Designing an antibody Fv against a CARDB domain-containing protein from Pseudomonadota

Target sequence: MASGRLGTAAPPADTDTTVYTVPADTVATLNVAVVNRGDDAATVRVAVTPDAAPADADWIEYDVVIPAGGGVLERSGIVAGPGERVIVRDDAGTCTYRIHGFEGSA

Starting Fv, numbered sequentially along each chain: VH: EVQLVESGGGLVQPGGSLRLSCAASGFTLSGYFMHWVRQAPGKGLEWVAYILELYDYTYYADSVKGRFTISADTSKNTAYLQMNSLRAEDTAVYYCARALHIFGSPLSGTEALGYWGQGTLVTVSS VL: DIQMTQSPSSLSASVGDRVTITCRASQSNGTPLAWYQQKPGKAPKLLIYSDSKLQSGVPSRFSGSRSGTDFTLTISSLQPEDFATYYCQQKYAKRYTFGQGTKVEIK

All structures and binding effects described here were computed, not measured.

1. The VL K94V variant was predicted to be a worse binder than the starting design. The edit replaced a long, charged CDR-L3 side chain with a short hydrophobic one. Neither Fv could be placed reliably on the target, so no contact explained the difference, and the start remained the working design.

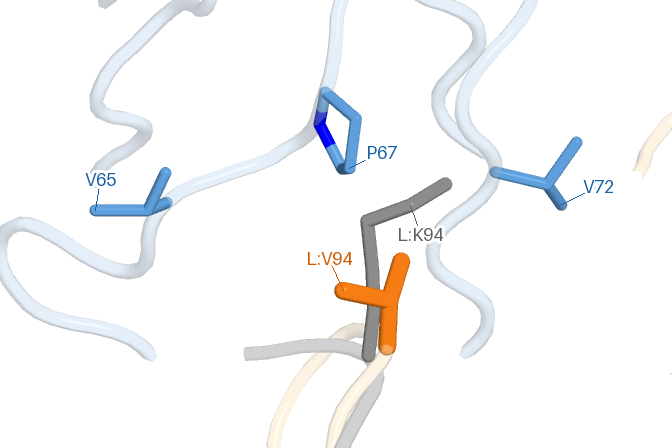
VL K94V near target V65, P67 and V72, with the old binder laid onto the new pose; the old side chain is gray, the new one orange and target residues blue. Each close-up shows one of several predicted models, with close polar atoms joined by dashes; the discussion ignores those that don't recur across predictions.

2. VH Y57W with VL Y92R weakened predicted binding. The pair enlarged a CDR-H2 ring and traded a CDR-L3 ring for a positive charge. The binding mode stayed uncertain, and neither edit was kept.

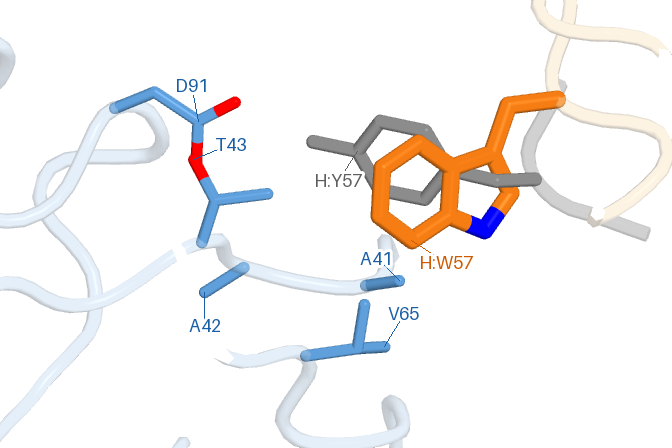
VH Y57W with target A41, A42, T43, V65 and D91.

3. After VH Y59R and VL Y92L, computed binding was worse than that of the working design. Tyrosines in CDR-H2 and CDR-L3 were removed, again with no dependable pose to interpret, and both edits were dropped.

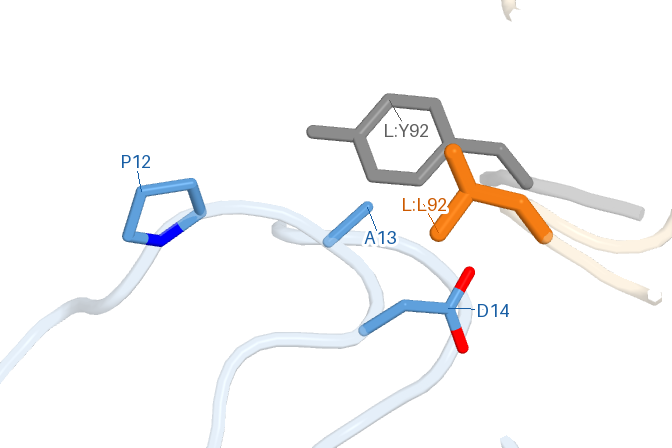
VL Y92L with target P12, A13 and D14.

4. Carrying VL G30Q, the Fv improved in predicted binding and became the working design. It now had a credible pose, in which this CDR-L1 glutamine packed against target T15 and hydrogen-bonded to the backbone of D16, while its own backbone bonded to target R89. A polar side chain with some reach probably supplied an anchor that glycine could not.

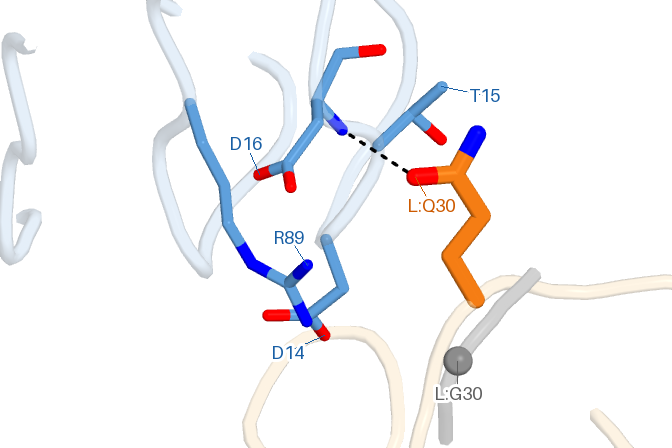
VL G30Q with target D14, T15, D16 and R89.

5. For VH Y59R alone, the prediction was a loss of affinity. The tyrosine had rested against target D40, and with arginine the pose became uncertain. A positive charge beside an aspartate looks attractive, but the ring's packing apparently mattered more, and tyrosine stayed.

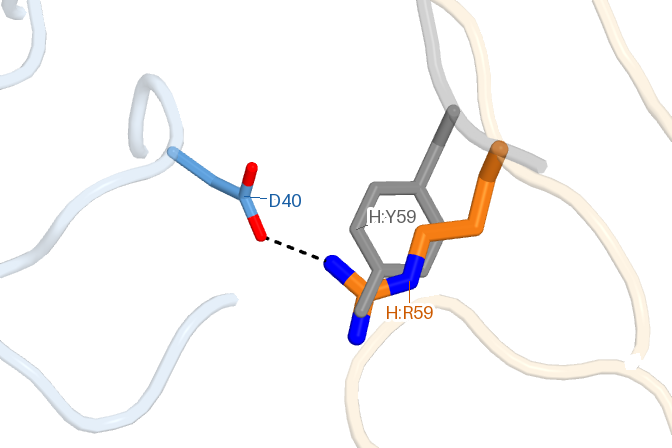
VH Y59R with target D40.

6. The VL A93Y variant was modelled as a far worse binder and was discarded. The CDR-L3 alanine had hydrogen-bonded to target D14 through its backbone, whereas the variant had no reliable pose. With the main chain so close to the target, there may be little room for a ring.

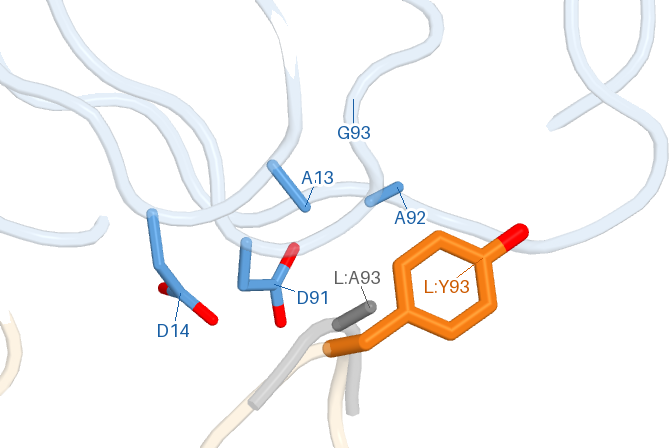
VL A93Y with target A13, D14, D91, A92 and G93.

7. VL Y92R with VL K94N greatly weakened predicted binding. The tyrosine had packed against target A13 and D14, while the lysine had bonded to the backbone of target A41 and lain along D91 and A92. The variant lost its defined pose and was set aside. Asparagine may be too short to do the lysine's job, but either edit could have been responsible.

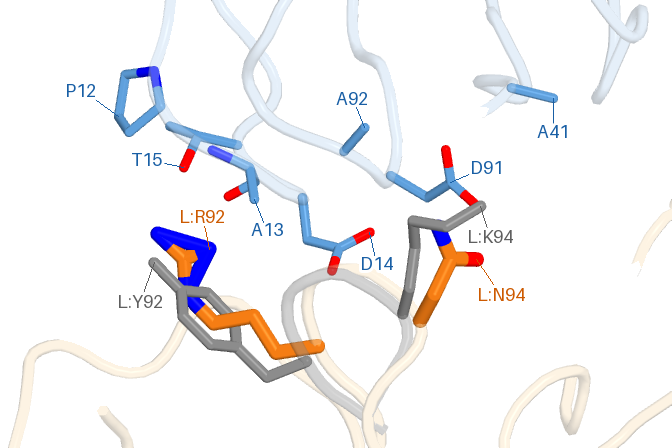
VL K94N and Y92R, laid onto the earlier design's pose, with target A13, D14, A41, D91 and A92.

8. After VH F103L and VH P106V, computed binding was better, and both CDR-H3 edits entered the working design. The phenylalanine had contacted target T43, D63 and V65, of which leucine kept only D63. Valine packed on target Y62, as proline had. These contacts did not explain the gain, though removing proline may have let the loop settle differently.

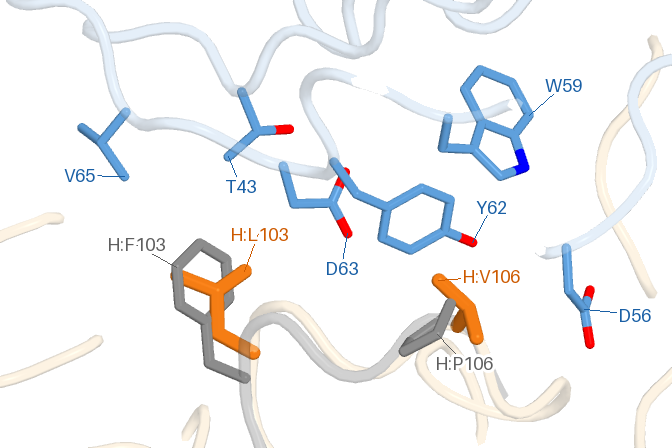
VH F103L and P106V with target T43, D56, W59, Y62, D63 and V65.

9. Carrying VH G104M and VL K94F, the Fv was severely impaired in predicted binding and was not kept. The glycine had only grazed target Y62 and D63, and the lysine had bonded to the target A41 backbone. No reliable pose remained. Methionine may have crowded CDR-H3, and phenylalanine's side chain cannot donate the lysine's hydrogen bond.

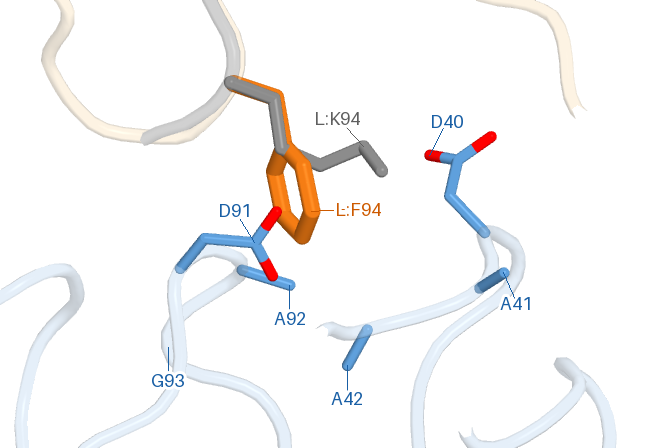
VL K94F, laid onto the earlier design's pose, with target D40, A41, A42, D91 and A92.

10. For VH Y57N with VL K94Y, the prediction was a large loss of affinity. VH Y57 had packed against target A41, T43 and V65 and hydrogen-bonded to D91, so both edits disturbed residues gripping the same A41 and D91 patch. The pose became uncertain, with no way to divide the blame, and the working design stood.

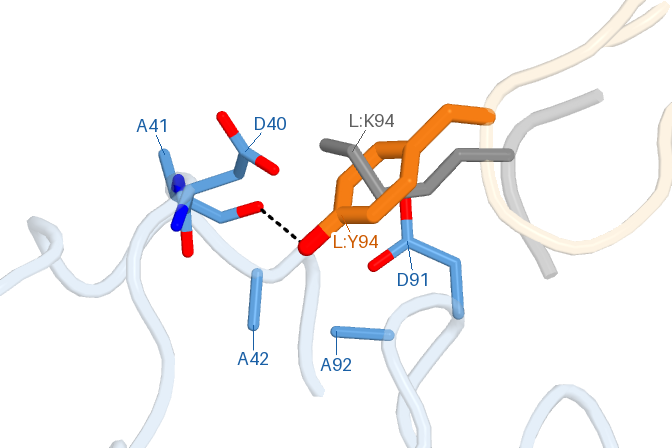
VL K94Y with target D40, A41, A42, D91 and A92.

11. The variant with VH V106F, VL Q30N and VL Y92M was predicted to be a worse binder. Phenylalanine moved from target Y62 to I60 and E61. Asparagine still bonded to target D16 and, through its backbone, R89, but lost T15; methionine kept target D14 but lost A13. Elsewhere, VH Y59 left target D40 and VL T31 left D14. New polar contacts, including a salt bridge from VL K53 to target D56, apparently did not repay the lost packing, and the edits were dropped.

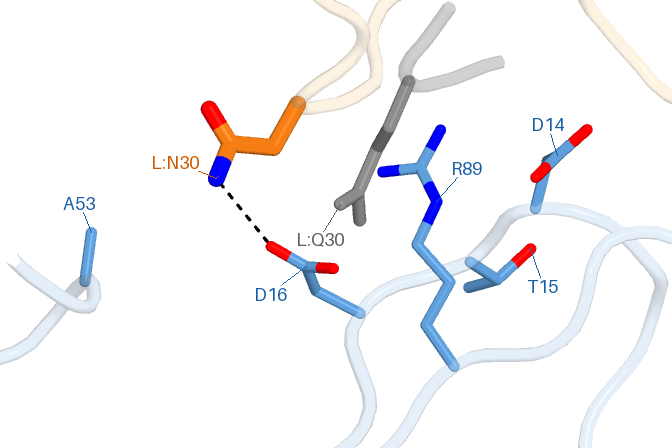
VL Q30N with target D14, T15, D16 and R89.

12. VH L103F, VH G104S and VL Q30P together weakened computed binding, and none was kept. The restored phenylalanine packed on target D63, like leucine, and serine gained a hydrogen bond to the target Y62 backbone. Proline, however, only brushed target D14 and T15 and lost the bonds to D16 and R89, a plausible but unisolated cause.

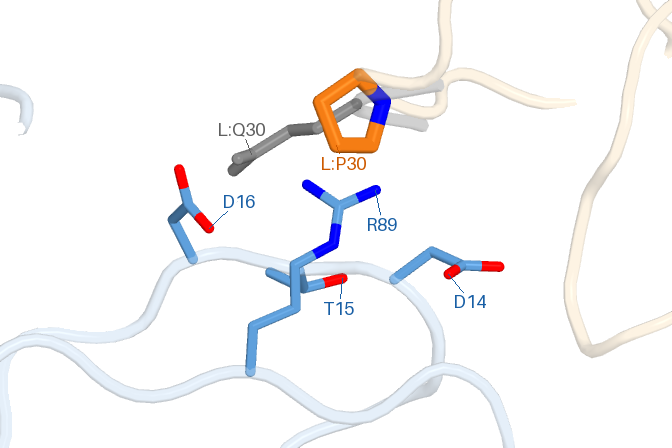
VL Q30P with target D14, T15, D16 and R89.

13. After VL Q30R alone, predicted binding was worse, so glutamine stayed. Arginine made only glancing contact with target D16 and R89, losing the hydrogen bonds and the T15 packing, and neighbouring VL T31 came off target D14. The site seems to need glutamine's particular fit, and target R89 may also repel a positive charge.

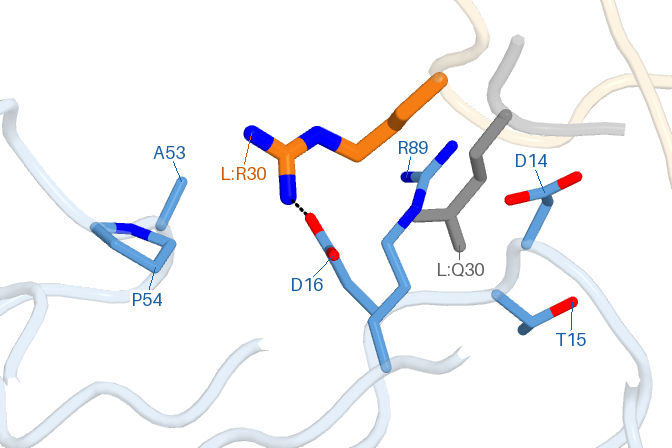
VL Q30R with target D14, T15, D16 and R89.

14. Carrying VH E111Y and VL T31V, the Fv improved in modelled binding and became the working design. The CDR-H3 glutamate had made no lasting contact, whereas tyrosine hydrogen-bonded to target D63, and VH L103 gained packing on target T43. Valine sat against target D14, as threonine had. Replacing an acid with a hydrogen-bond donor near D63 makes chemical sense, although the edits were not tested separately.

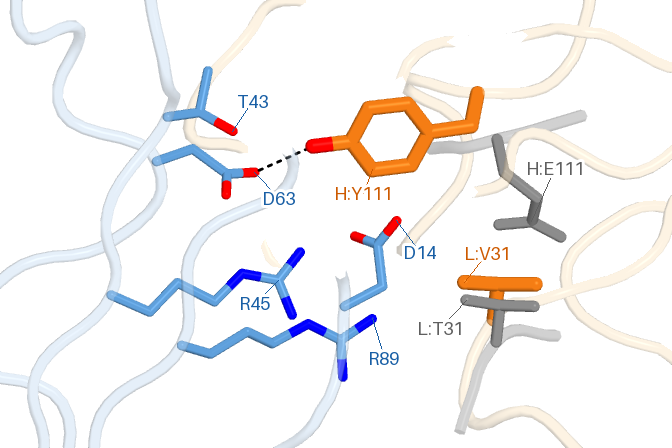
VL T31V and VH E111Y with target D14, T43, R45, D63 and R89.

15. For VL V31Q, the prediction was a loss of affinity. Glutamine kept the target D14 packing and bonded to R89, while VL K91 and K94 gained salt bridges to target D14 and D91, respectively. However, VL Q30 lost its backbone bond to R89, and VH Y57 lost target V65. The longer side chain may have displaced more useful contacts, and valine was retained.

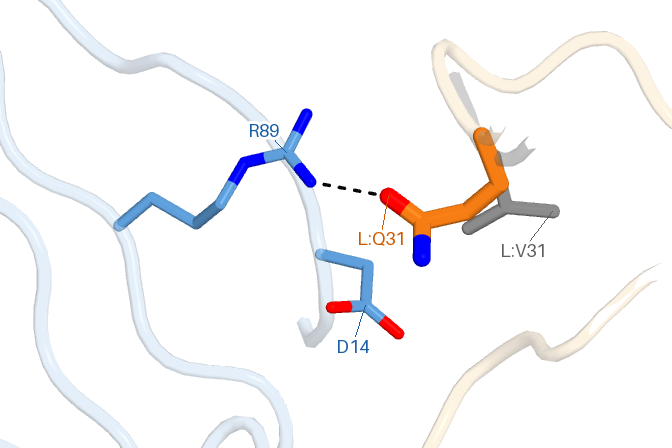
VL V31Q with target D14 and R89.

16. The variant with VH F33W, VH L54E and VH I102E was predicted to be a better binder, and all were kept. The original residues had made no persistent contact; the CDR-H1 tryptophan just reached target T43, and neither glutamate engaged. Instead, VH V106 gained packing on target D56 and a backbone bond to Y62, and VH Y111 bonded to target R45, while VH L103 left T43 and D63. The benefit was probably indirect, through a repositioned CDR-H3, and could not be assigned to one edit.

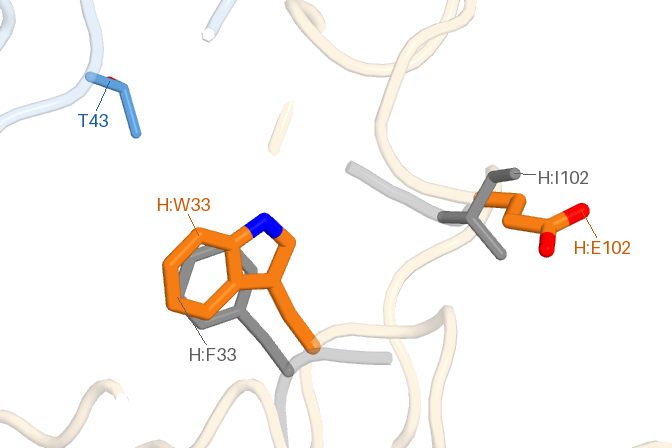
VH F33W and I102E with target T43.

The best design carried VH F33W, L54E, I102E, F103L, P106V and E111Y, with VL G30Q and T31V. It was predicted to bind far better than the start, with moderate confidence in the interface.

Final Fv: VH: EVQLVESGGGLVQPGGSLRLSCAASGFTLSGYWMHWVRQAPGKGLEWVAYILEEYDYTYYADSVKGRFTISADTSKNTAYLQMNSLRAEDTAVYYCARALHELGSVLSGTYALGYWGQGTLVTVSS VL: DIQMTQSPSSLSASVGDRVTITCRASQSNQVPLAWYQQKPGKAPKLLIYSDSKLQSGVPSRFSGSRSGTDFTLTISSLQPEDFATYYCQQKYAKRYTFGQGTKVEIK

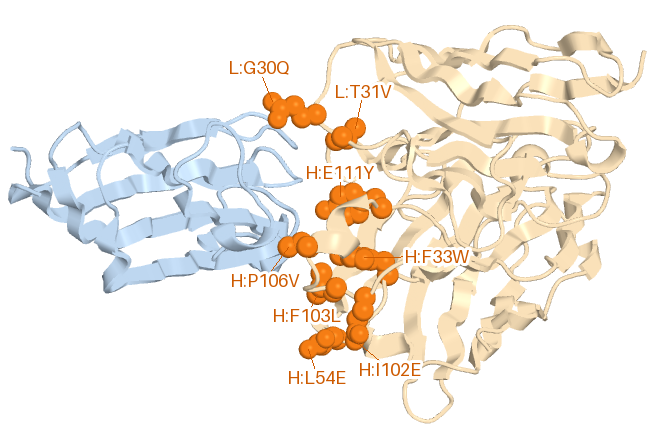
The final complex, with the target pale blue, the binder pale orange and side chains that differ from the start as orange spheres.

Along target D14 to D16 and R89, the predictions favor glutamine at VL 30, a compact residue such as valine at VL 31, tyrosine at VL 92 and a small residue at VL 93, whose backbone bonds to D14. Around target D40 to A42, V65 and D91, they favor tyrosines at VH 55, 57 and 59, with lysine at VL 94 reaching the A41 backbone and at VL 91 pairing with D91. In CDR-H3, they favor valine at VH 106 against target D56 and Y62, and tyrosine at VH 111 bonding to R45 and D63. Several of these preferences rest on combined edits, and VH 55 and VL 91 were never varied.

The predictions argue against bulk at VL 93, replacing VL K94, and introducing arginine at VH 59 or VL 30 merely because an aspartate is near. On this acidic surface, they favor preserving close packing and backbone hydrogen bonds over adding salt bridges at their expense.